The target is a PilW family protein from Pseudomonadota.

Target sequence: MHRIYFISDCNECGKDTIPTLKVAEFINGSMVISPLVDGIDDLQFDYGIDMDHNGSPDCYVSAPGAPPSTEIDVATCPQTSPAYDWTKADENWLNVMAVRVHLLARNTEPSPGWAAEEKKRTYALGLAHPQVGRFDDNYKRHAFSTVARLINDSGIRELP

Starting binder sequence: GDDDDDDIYRYEVRNNDYRDDRGRRVQIVTIIFYDEDDDEANVLIIDIVRDDRGRVRIFIENVRVRVRRGDDVDVDARPTDDDDPPRVTVTVRR

A model of the two together, with the target as the first chain:
Amino acid sequence: MHRIYFISDCNECGKDTIPTLKVAEFINGSMVISPLVDGIDDLQFDYGIDMDHNGSPDCYVSAPGAPPSTEIDVATCPQTSPAYDWTKADENWLNVMAVRVHLLARNTEPSPGWAAEEKKRTYALGLAHPQVGRFDDNYKRHAFSTVARLINDSGIRELP
Amino acid sequence: GDDDDDDIYRYEVRNNDYRDDRGRRVQIVTIIFYDEDDDEANVLIIDIVRDDRGRVRIFIENVRVRVRRGDDVDVDARPTDDDDPPRVTVTVRR
């Protein structure tokens, strides 16, 4: 099963303009798009890579499966011995020990006059979207994040 | 504060942790958005799982439930298979 998560400009298109987290999946020969949560301007993930296999993430990247010259900026990651090979996408996904979740929520009702302030605001939503904002509208936004840790995952990560 | 924080800022974040039938740990991040006017919770569930090779996969789903003041929203998850999201059950307890 293949799923694509994305932010749409509307919950029910043609009726509203509320930014909405949606999922697209192919079901029974048809693409089905379903809303999940309205009032979401952005959702991003950072992945904490355990580069030295000690069970703790050493560096966060935005795209573990992408080539190093794209969204992954590994120049700031610590050096390891032996050197970590970022070109092995499957191993990068194996080495994820934490996921940072970043969410930008937007109020569903406008606040008159707020655009003058919202134009000045920027939000940091992880490595892929380090600066979003300067929205030209009257909607207030709240950014929040959390970390899901995969600590002590010895049953999955450890070799026999 | 002011009244501009009332729309979708009301949320609850939880982490649920369980093991699948191969001993793999599954982490679920649950974000519960409350709509005061409708007495409804939209429960956003982010499933962080490992496939049969141990690679991380993320699934996102939601469940809408009716709630009342003092209700407890309980989230449980069970693995299904390596390529599908876990089966998630949301229960409202009074």
């Amino acid at each position: 099963m293949h799923r694509i998560y994305f932010i749409s400009d509307c919950n029910e298109c043609g009726k509203d303009t509320i930014p909405t987290l949606k999922v697209a999946e192919f079901i029974n020969g048809s693409m089905v798009i379903s809303p999940l949560v309205d009032g979401i301007d952005d959702l991003q993930f950072d992945y904490g890579i355990d580069m030295d296999h000690n069970g703790s993430p050493d560096c966060y990247v935005s795209a573990p499966g992408a080539p190093p010259s794209t969204e992954i900026d590994v120049a700031t990651c610590p050096q390891t011995s032996p050197a970590y090979d970022w070109t092995k996408a499957d191993e990068n996904w194996l080495n994820v020990m934490a996921v940072r979740v970043h969410l930008l929520a937007r109020n569903t009702e406008p606040s008159p006059g707020w655009a003058a302030e919202e134009k000045k605001r920027t939000y940091a939503l992880g490595l892929a979207h380090p600066q979003v904002g300067r929205f030209d509208d009257n909607y207030k936004r709240h950014a929040f994040s959390t970390v899901a840790r995969l600590i002590n995952d010895s049953g999955i990560r450890e070799l026999p | 504060g002011d009244d501009d924080d009332d729309d979708i800022y009301r949320y609850e974040v939880r982490n649920n942790d369980y093991r699948d039938d191969r001993g793999r740990r599954v982490q679920i991040v649950t974000i519960i958005f409350y709509d005061e006017d409708d007495d409804e919770a939209n429960v956003l569930i982010i499933d962080i799982v490992r496939d049969d090779r141990g690679r991380v996969r993320i699934f996102i789903e939601n469940v809408r439930v009716r709630v009342r003041r003092g209700d407890d929203v309980d989230v449980d998850a069970r693995p299904t298979d390596d390529d599908d999201p876990p089966r998630v059950t949301v229960t409202v307890r009074r």

All structures and binding effects described here were computed rather than measured.

Once R25I was introduced in the first trial, the predicted interaction persisted essentially unaltered. Arg25, on the binder's second strand, had hydrogen-bonded to the backbone of the target's Ile151, whereas isoleucine only grazed Leu150 and Asn152. That bond appeared dispensable, and the starting design stayed in place.

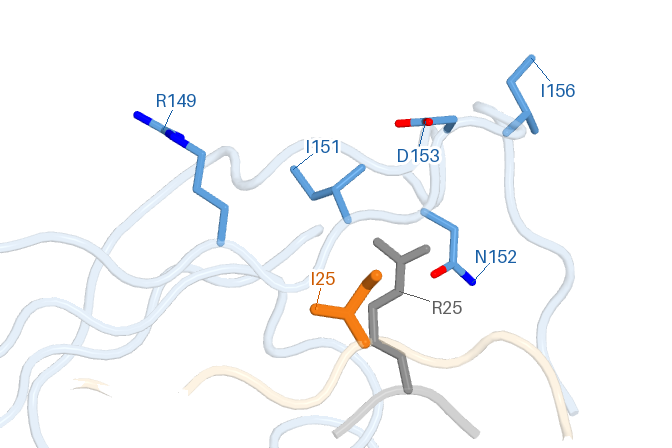
R25I near the target's Ile151 and Asn152, with the old side chain gray, the new one orange and target residues blue. Only one of the repeated predictions is pictured each time, with dashes for its possible hydrogen bonds; a bond that most other predictions lack is treated as absent in the text.

Modelled engagement of the target by the D35Y variant intensified. Neither aspartate nor tyrosine at this second-strand position made steady contact with the target, so the contacts do not explain the gain. The variant became the best design so far.

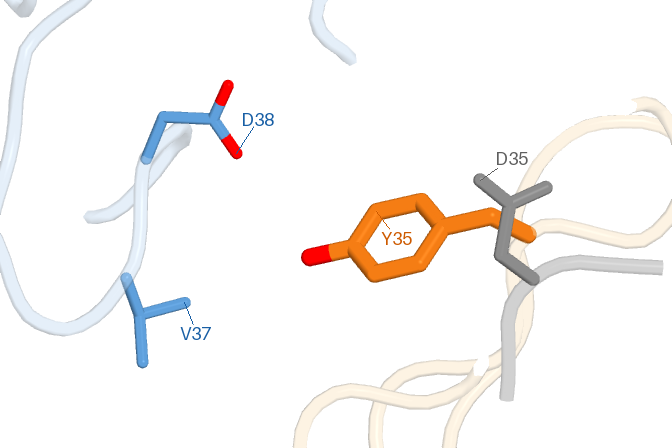
D35Y with the target's Val37 and Asp38.

Following D5N, predicted affinity stayed about level with the best design so far. The binder's loop residue Asp5 had only brushed the target's Lys140, and asparagine found no steady partner. The charge seemed to matter little, and the edit was not kept.

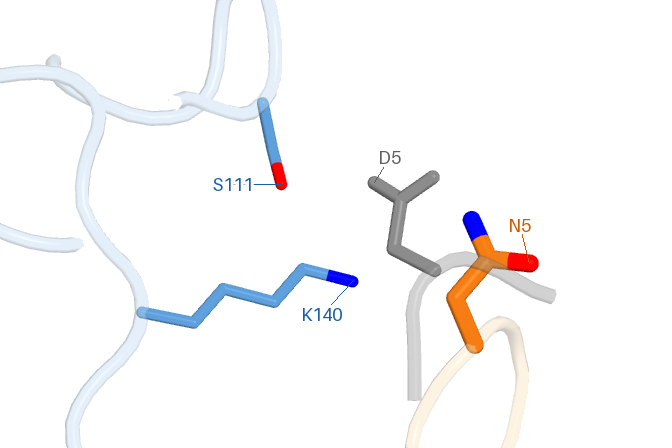
D5N with the target's Ser111 and Lys140.

Incorporating V56I was predicted to reduce affinity. Val56, on the binder's fourth strand, had rested against the target's Val96 and formed a backbone-to-backbone hydrogen bond with Trp93. Isoleucine packed against Trp93, Val96 and Leu150 but lost that bond, while the binder's Arg55 lost packing on the target's Asp90 and Leu94. The extra bulk probably disturbed a close fit, and valine stayed.

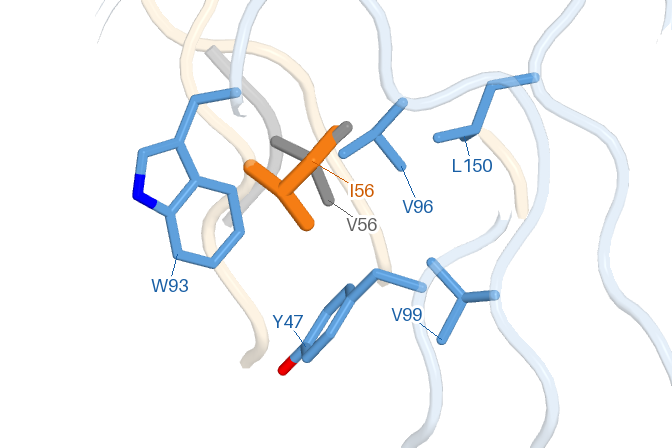
V56I among the target's Trp93, Val96 and Leu150.

With R50M introduced, the computed interaction weakened. Arg50, on the binder's third strand, had hydrogen-bonded to the backbone of the target's Leu94 and Val96. Methionine cannot donate such bonds and lay against Leu150 instead, and the backbone bond between the binder's Val56 and the target's Trp93 also disappeared. Arginine, which was retained, seemed to anchor this end of the interface.

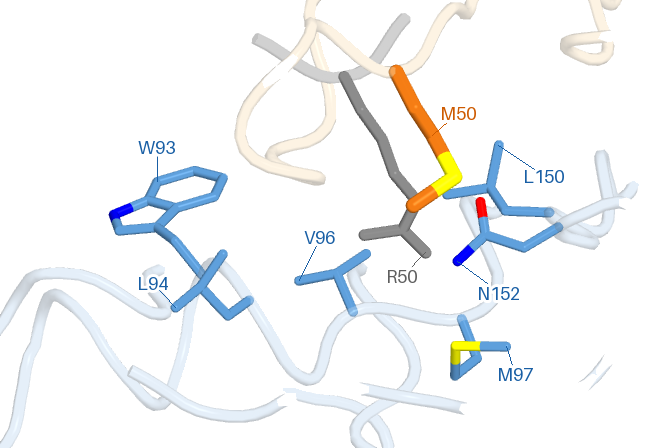
R50M with the target's Trp93, Leu94, Val96 and Leu150.

Predicted engagement by the Q27N variant waned. The binder's second-strand Gln27 had hydrogen-bonded to the backbone of the target's Arg149 and packed against Leu150. The shorter asparagine only skimmed Leu150 and Ile151, and the binder's Arg25 and Arg55 also lost some packing. Which of these changes mattered was unclear, and the edit was dropped.

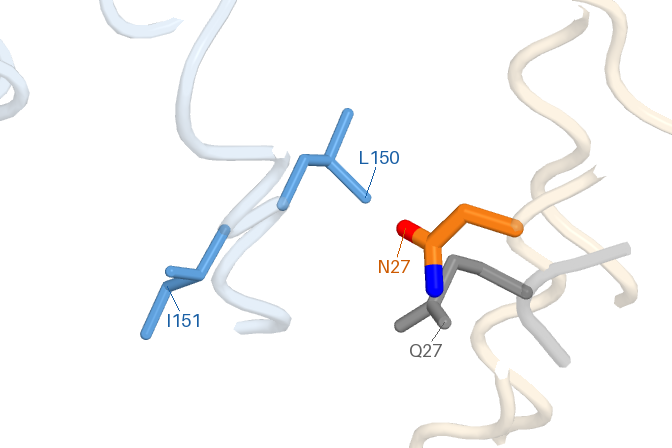
Q27N beside the target's Leu150 and Ile151, with the old binder laid onto the new pose.

Modelled affinity decreased following Y9L. The binder's first-strand Tyr9 had leaned on the target's Asn107; leucine made no steady contact, and the pose shifted. The binder's Val29 and Ile31 gained packing, but its Asn15 and Gln27 lost hydrogen bonds to the target's Thr146 and Arg149. The aromatic ring may have helped position the binder, and it was kept.

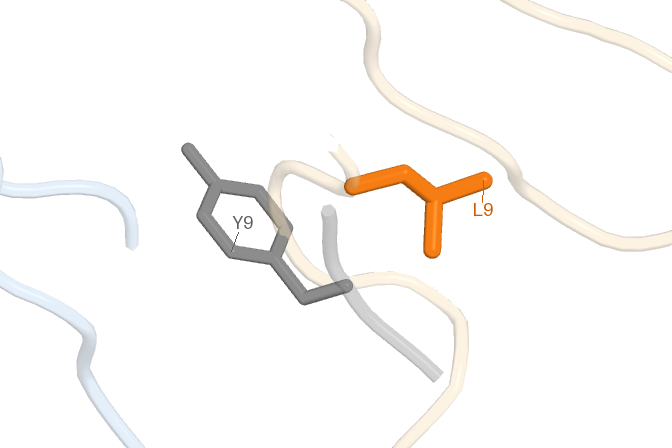
Y9L, with the old binder laid onto the new pose and no target residue close enough to draw.

Incorporating D5L, Q27G, L44S and R55E together was predicted to reduce affinity sharply. The binder's Leu5 gained packing around the target's Asn107 and Lys140, but Gly27 lost the bond to Arg149, and Ser44 gave up leucine's hydrophobic contacts with Leu21 and Val37. Glu55 replaced a salt bridge to the target's Asp90 with two negative charges close together. Repulsion was a plausible contributor, though no edit was isolated, and the set was discarded.

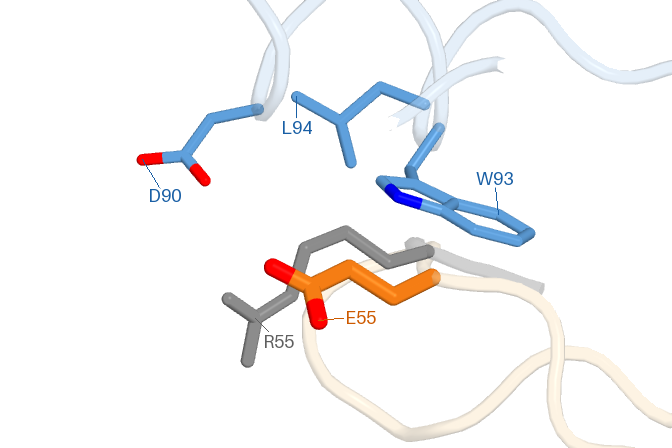
R55E with the target's Asp90, Trp93 and Leu94.

Once Y11V, V29I, F59Y and N62L were introduced, the predicted interaction weakened. The binder's Val11 kept contact with the target's Phe144 but not His142, while Ile29 extended its packing from Thr146 to Val101 and Ala148. Tyr59, like phenylalanine, only grazed the target, and Leu62 traded a hydrogen bond to the backbone of the target's Leu36 for added contact with Val37. The new hydrophobic packing did not make the combination favorable, and it was set aside.

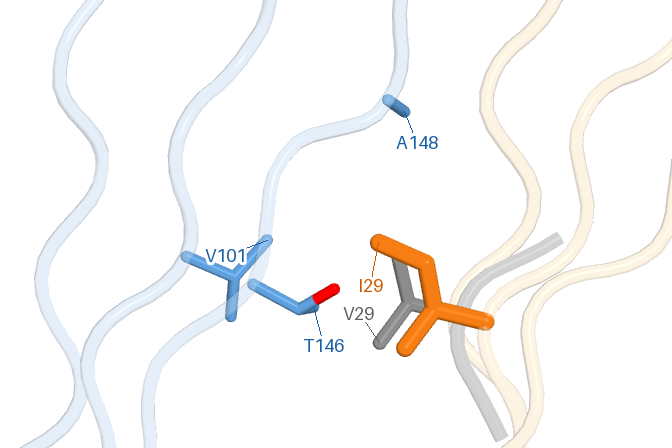
V29I against the target's Val101, Thr146 and Ala148.

Computed engagement by the variant carrying D6E, V13D, R50L and V56K waned greatly. The binder's Glu6 lost aspartate's salt bridge to the target's Lys140, and Asp13 lost valine's packing on Phe144. Leu50 could not maintain arginine's bonds to the target backbone, and Lys56 hydrogen-bonded to the target's Tyr47 but lost the backbone bond with Trp93. The pose shifted. The changes at 50 and 56 echoed the single edits there, though blame could not be apportioned, and nothing was carried forward.

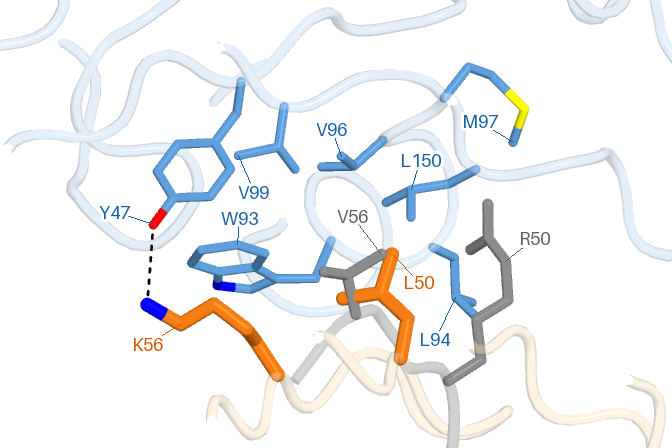
R50L and V56K with the target's Tyr47, Trp93, Leu94, Val96 and Leu150.

Following Q27A, D38S, E61Q and N62G, predicted affinity increased over the best design so far. The binder's Ala27 and Gly62 gave up hydrogen bonds to the backbone of the target's Arg149 and Leu36, respectively, leaving only light contacts. Ser38 had no steady partner, and Gln61 just brushed the target's Leu36. Elsewhere, the binder's Asp7 gained a hydrogen bond to the target's Asn107, and its Ile8 settled against His142.

No single edit could be credited, but glutamine's bond at position 27 was evidently not essential, so its loss alone was an unconvincing explanation for Q27N. All four edits joined D35Y in the new best design so far.

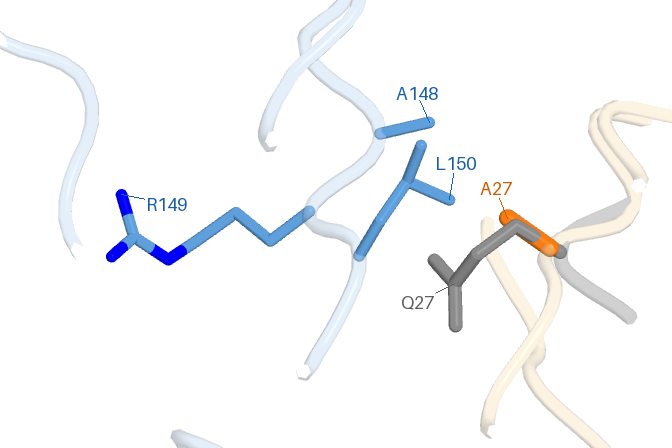
Q27A beside the target's Ala148, Arg149 and Leu150.

Incorporating L44W was predicted to reduce affinity. Leu44, on the binder's third strand, had packed against the target's Val37 and Leu103. Tryptophan kept both and reached Ile40, but the binder's Phe33 lost its own contact with that residue. The large ring probably competed with a neighbor for space, and leucine stayed.

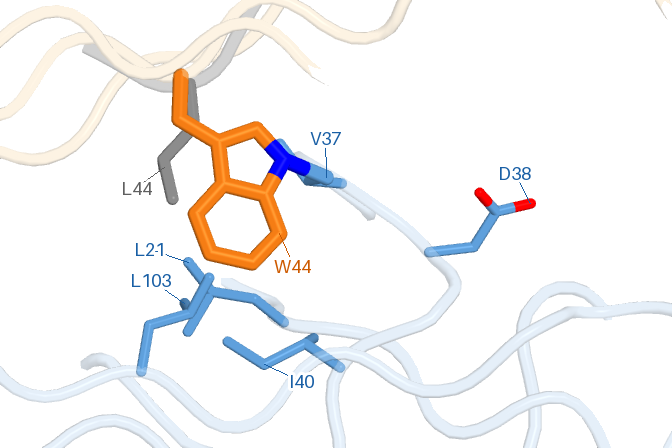
L44W among the target's Val37, Ile40 and Leu103.

With D5R, D7I, V56F and P85Y introduced, the modelled interaction weakened greatly. The binder's Arg5 sat near the like-charged Arg121 of the target, and Ile7 lost the hydrogen bond to Asn107. Tyr85 gained bonds to the target's Arg3 and Glu25, and Phe56 spread across Tyr47, Trp93, Val96, Val99 and Leu150, but the pose shifted. Like both earlier replacements for Val56, phenylalanine lost the backbone bond with Trp93, again suggesting limited room. The set was rejected.

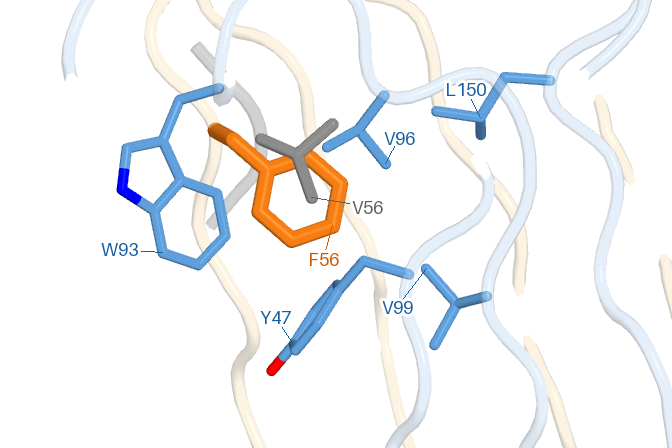
V56F among the target's Tyr47, Trp93, Val96, Val99 and Leu150.

Predicted engagement by the variant carrying V26R, Y35H, V43W and Q61I waned steeply. The binder's positions 26, 43 and 61 had little or no target contact before or after, and His35 gained a hydrogen bond to the target's Asn107. Elsewhere, the binder's Asn15 lost its bond to the target's Thr146, and its Arg25 and Phe33 lost packing on Ile151 and Leu103. The harm may have been indirect, and none of these edits was kept.

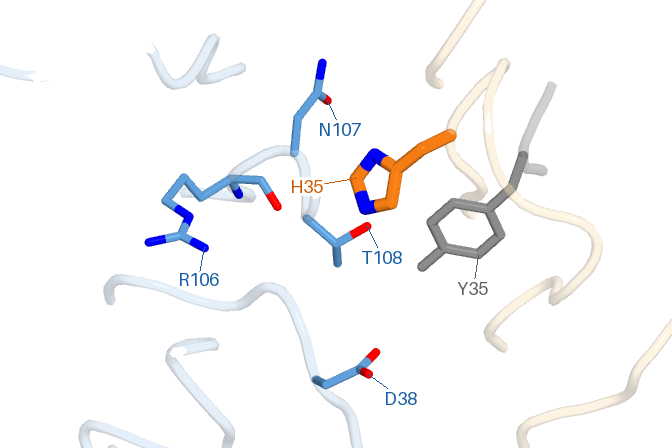
Y35H with the target's Asp38, Arg106, Asn107 and Thr108.

Computed affinity was roughly maintained following D6G. The binder's loop residue Asp6 had only grazed the target's Asn107, whereas glycine hydrogen-bonded through its backbone to Thr108. The added flexibility may have offset that gain, and the best design so far stood.

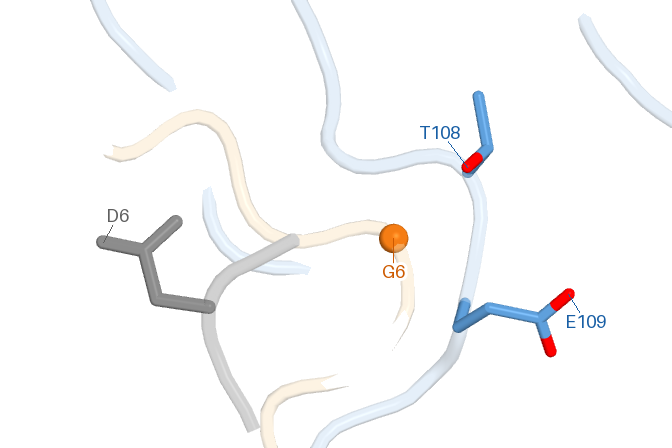
D6G near the target's Thr108 and Glu109, with the old binder laid onto the new pose.

Incorporating I8V, N15V, I60V and G62A was predicted to leave affinity about the same. The binder's Val8 lost contact with the target's His142, and Val15 exchanged hydrogen bonds to Thr146 and Val147 for packing on Thr146 and Ala148. Val60 preserved isoleucine's backbone bond to the target's Tyr5 and its packing on Tyr5 and Leu36, while Ala62 added contact with Leu36. Gains and losses may have cancelled, and the edits were not adopted.

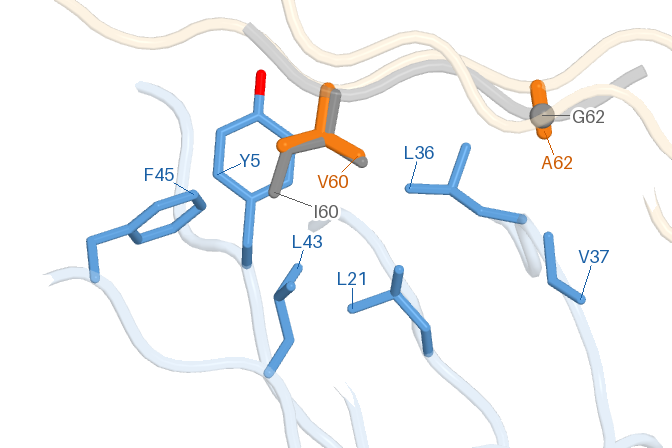
I60V and G62A with the target's Tyr5, Leu36 and Val37.

Once D2E, I31K, I46R and G62Y were introduced, the predicted interaction weakened greatly. No pose was reliable enough to assign new contacts. Previously, the binder's Asp2 had no steady partner and Gly62 touched the target only lightly, but Ile31 had packed on the target's Leu103 and Phe144, and Ile46 on Phe45. Placing charges against these hydrophobic surfaces was a likely, though unisolated, cause, and the variant was discarded.

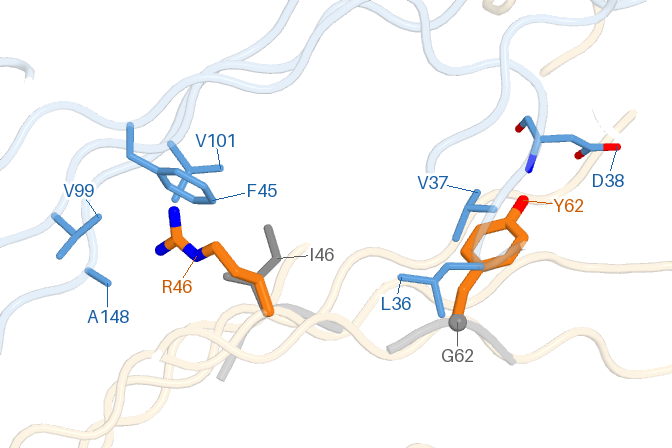
G62Y and I46R near the target's Leu36, Val37 and Phe45, with the variant laid onto the earlier design's pose.

The best design overall carried Q27A, D35Y, D38S, E61Q and N62G. It was predicted to bind far better than the start, with a confidently modelled interface.

Final binder sequence: GDDDDDDIYRYEVRNNDYRDDRGRRVAIVTIIFYYEDSDEANVLIIDIVRDDRGRVRIFIQGVRVRVRRGDDVDVDARPTDDDDPPRVTVTVRR

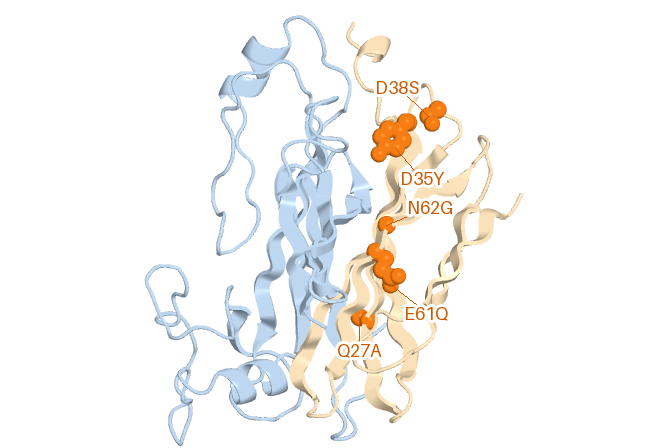
The final complex, with the target pale blue, the binder pale orange and side chains that differ from the start as orange spheres.

For this target, the predictions favor a binder that lays hydrophobic side chains across the target's strands. The binder's Tyr11, Val13, Ile31 and Phe33 covered the target's Phe144, while its Leu44 met Val37 and Leu103, its Ile46 and Ile58 met Phe45, its Ile48 met Val99 and Leu150, and its Ile60 met Tyr5 and Leu36. Around the target's Asp90 to Val96, the predictions favor arginine at binder position 50 for bonds to the backbone, a positive charge at 55 opposite Asp90, and a compact valine at 56 that preserves the backbone bond with Trp93. They also favor tyrosine at 9 and 35, for less clear reasons, and accommodate small residues at 27 and 62.

The predictions argue against extra bulk at binder positions 44 and 56 and, more tentatively because those edits came in groups, against charges on the hydrophobic face or like charges facing each other. Added contacts were not reliably helpful when established ones were lost along the way.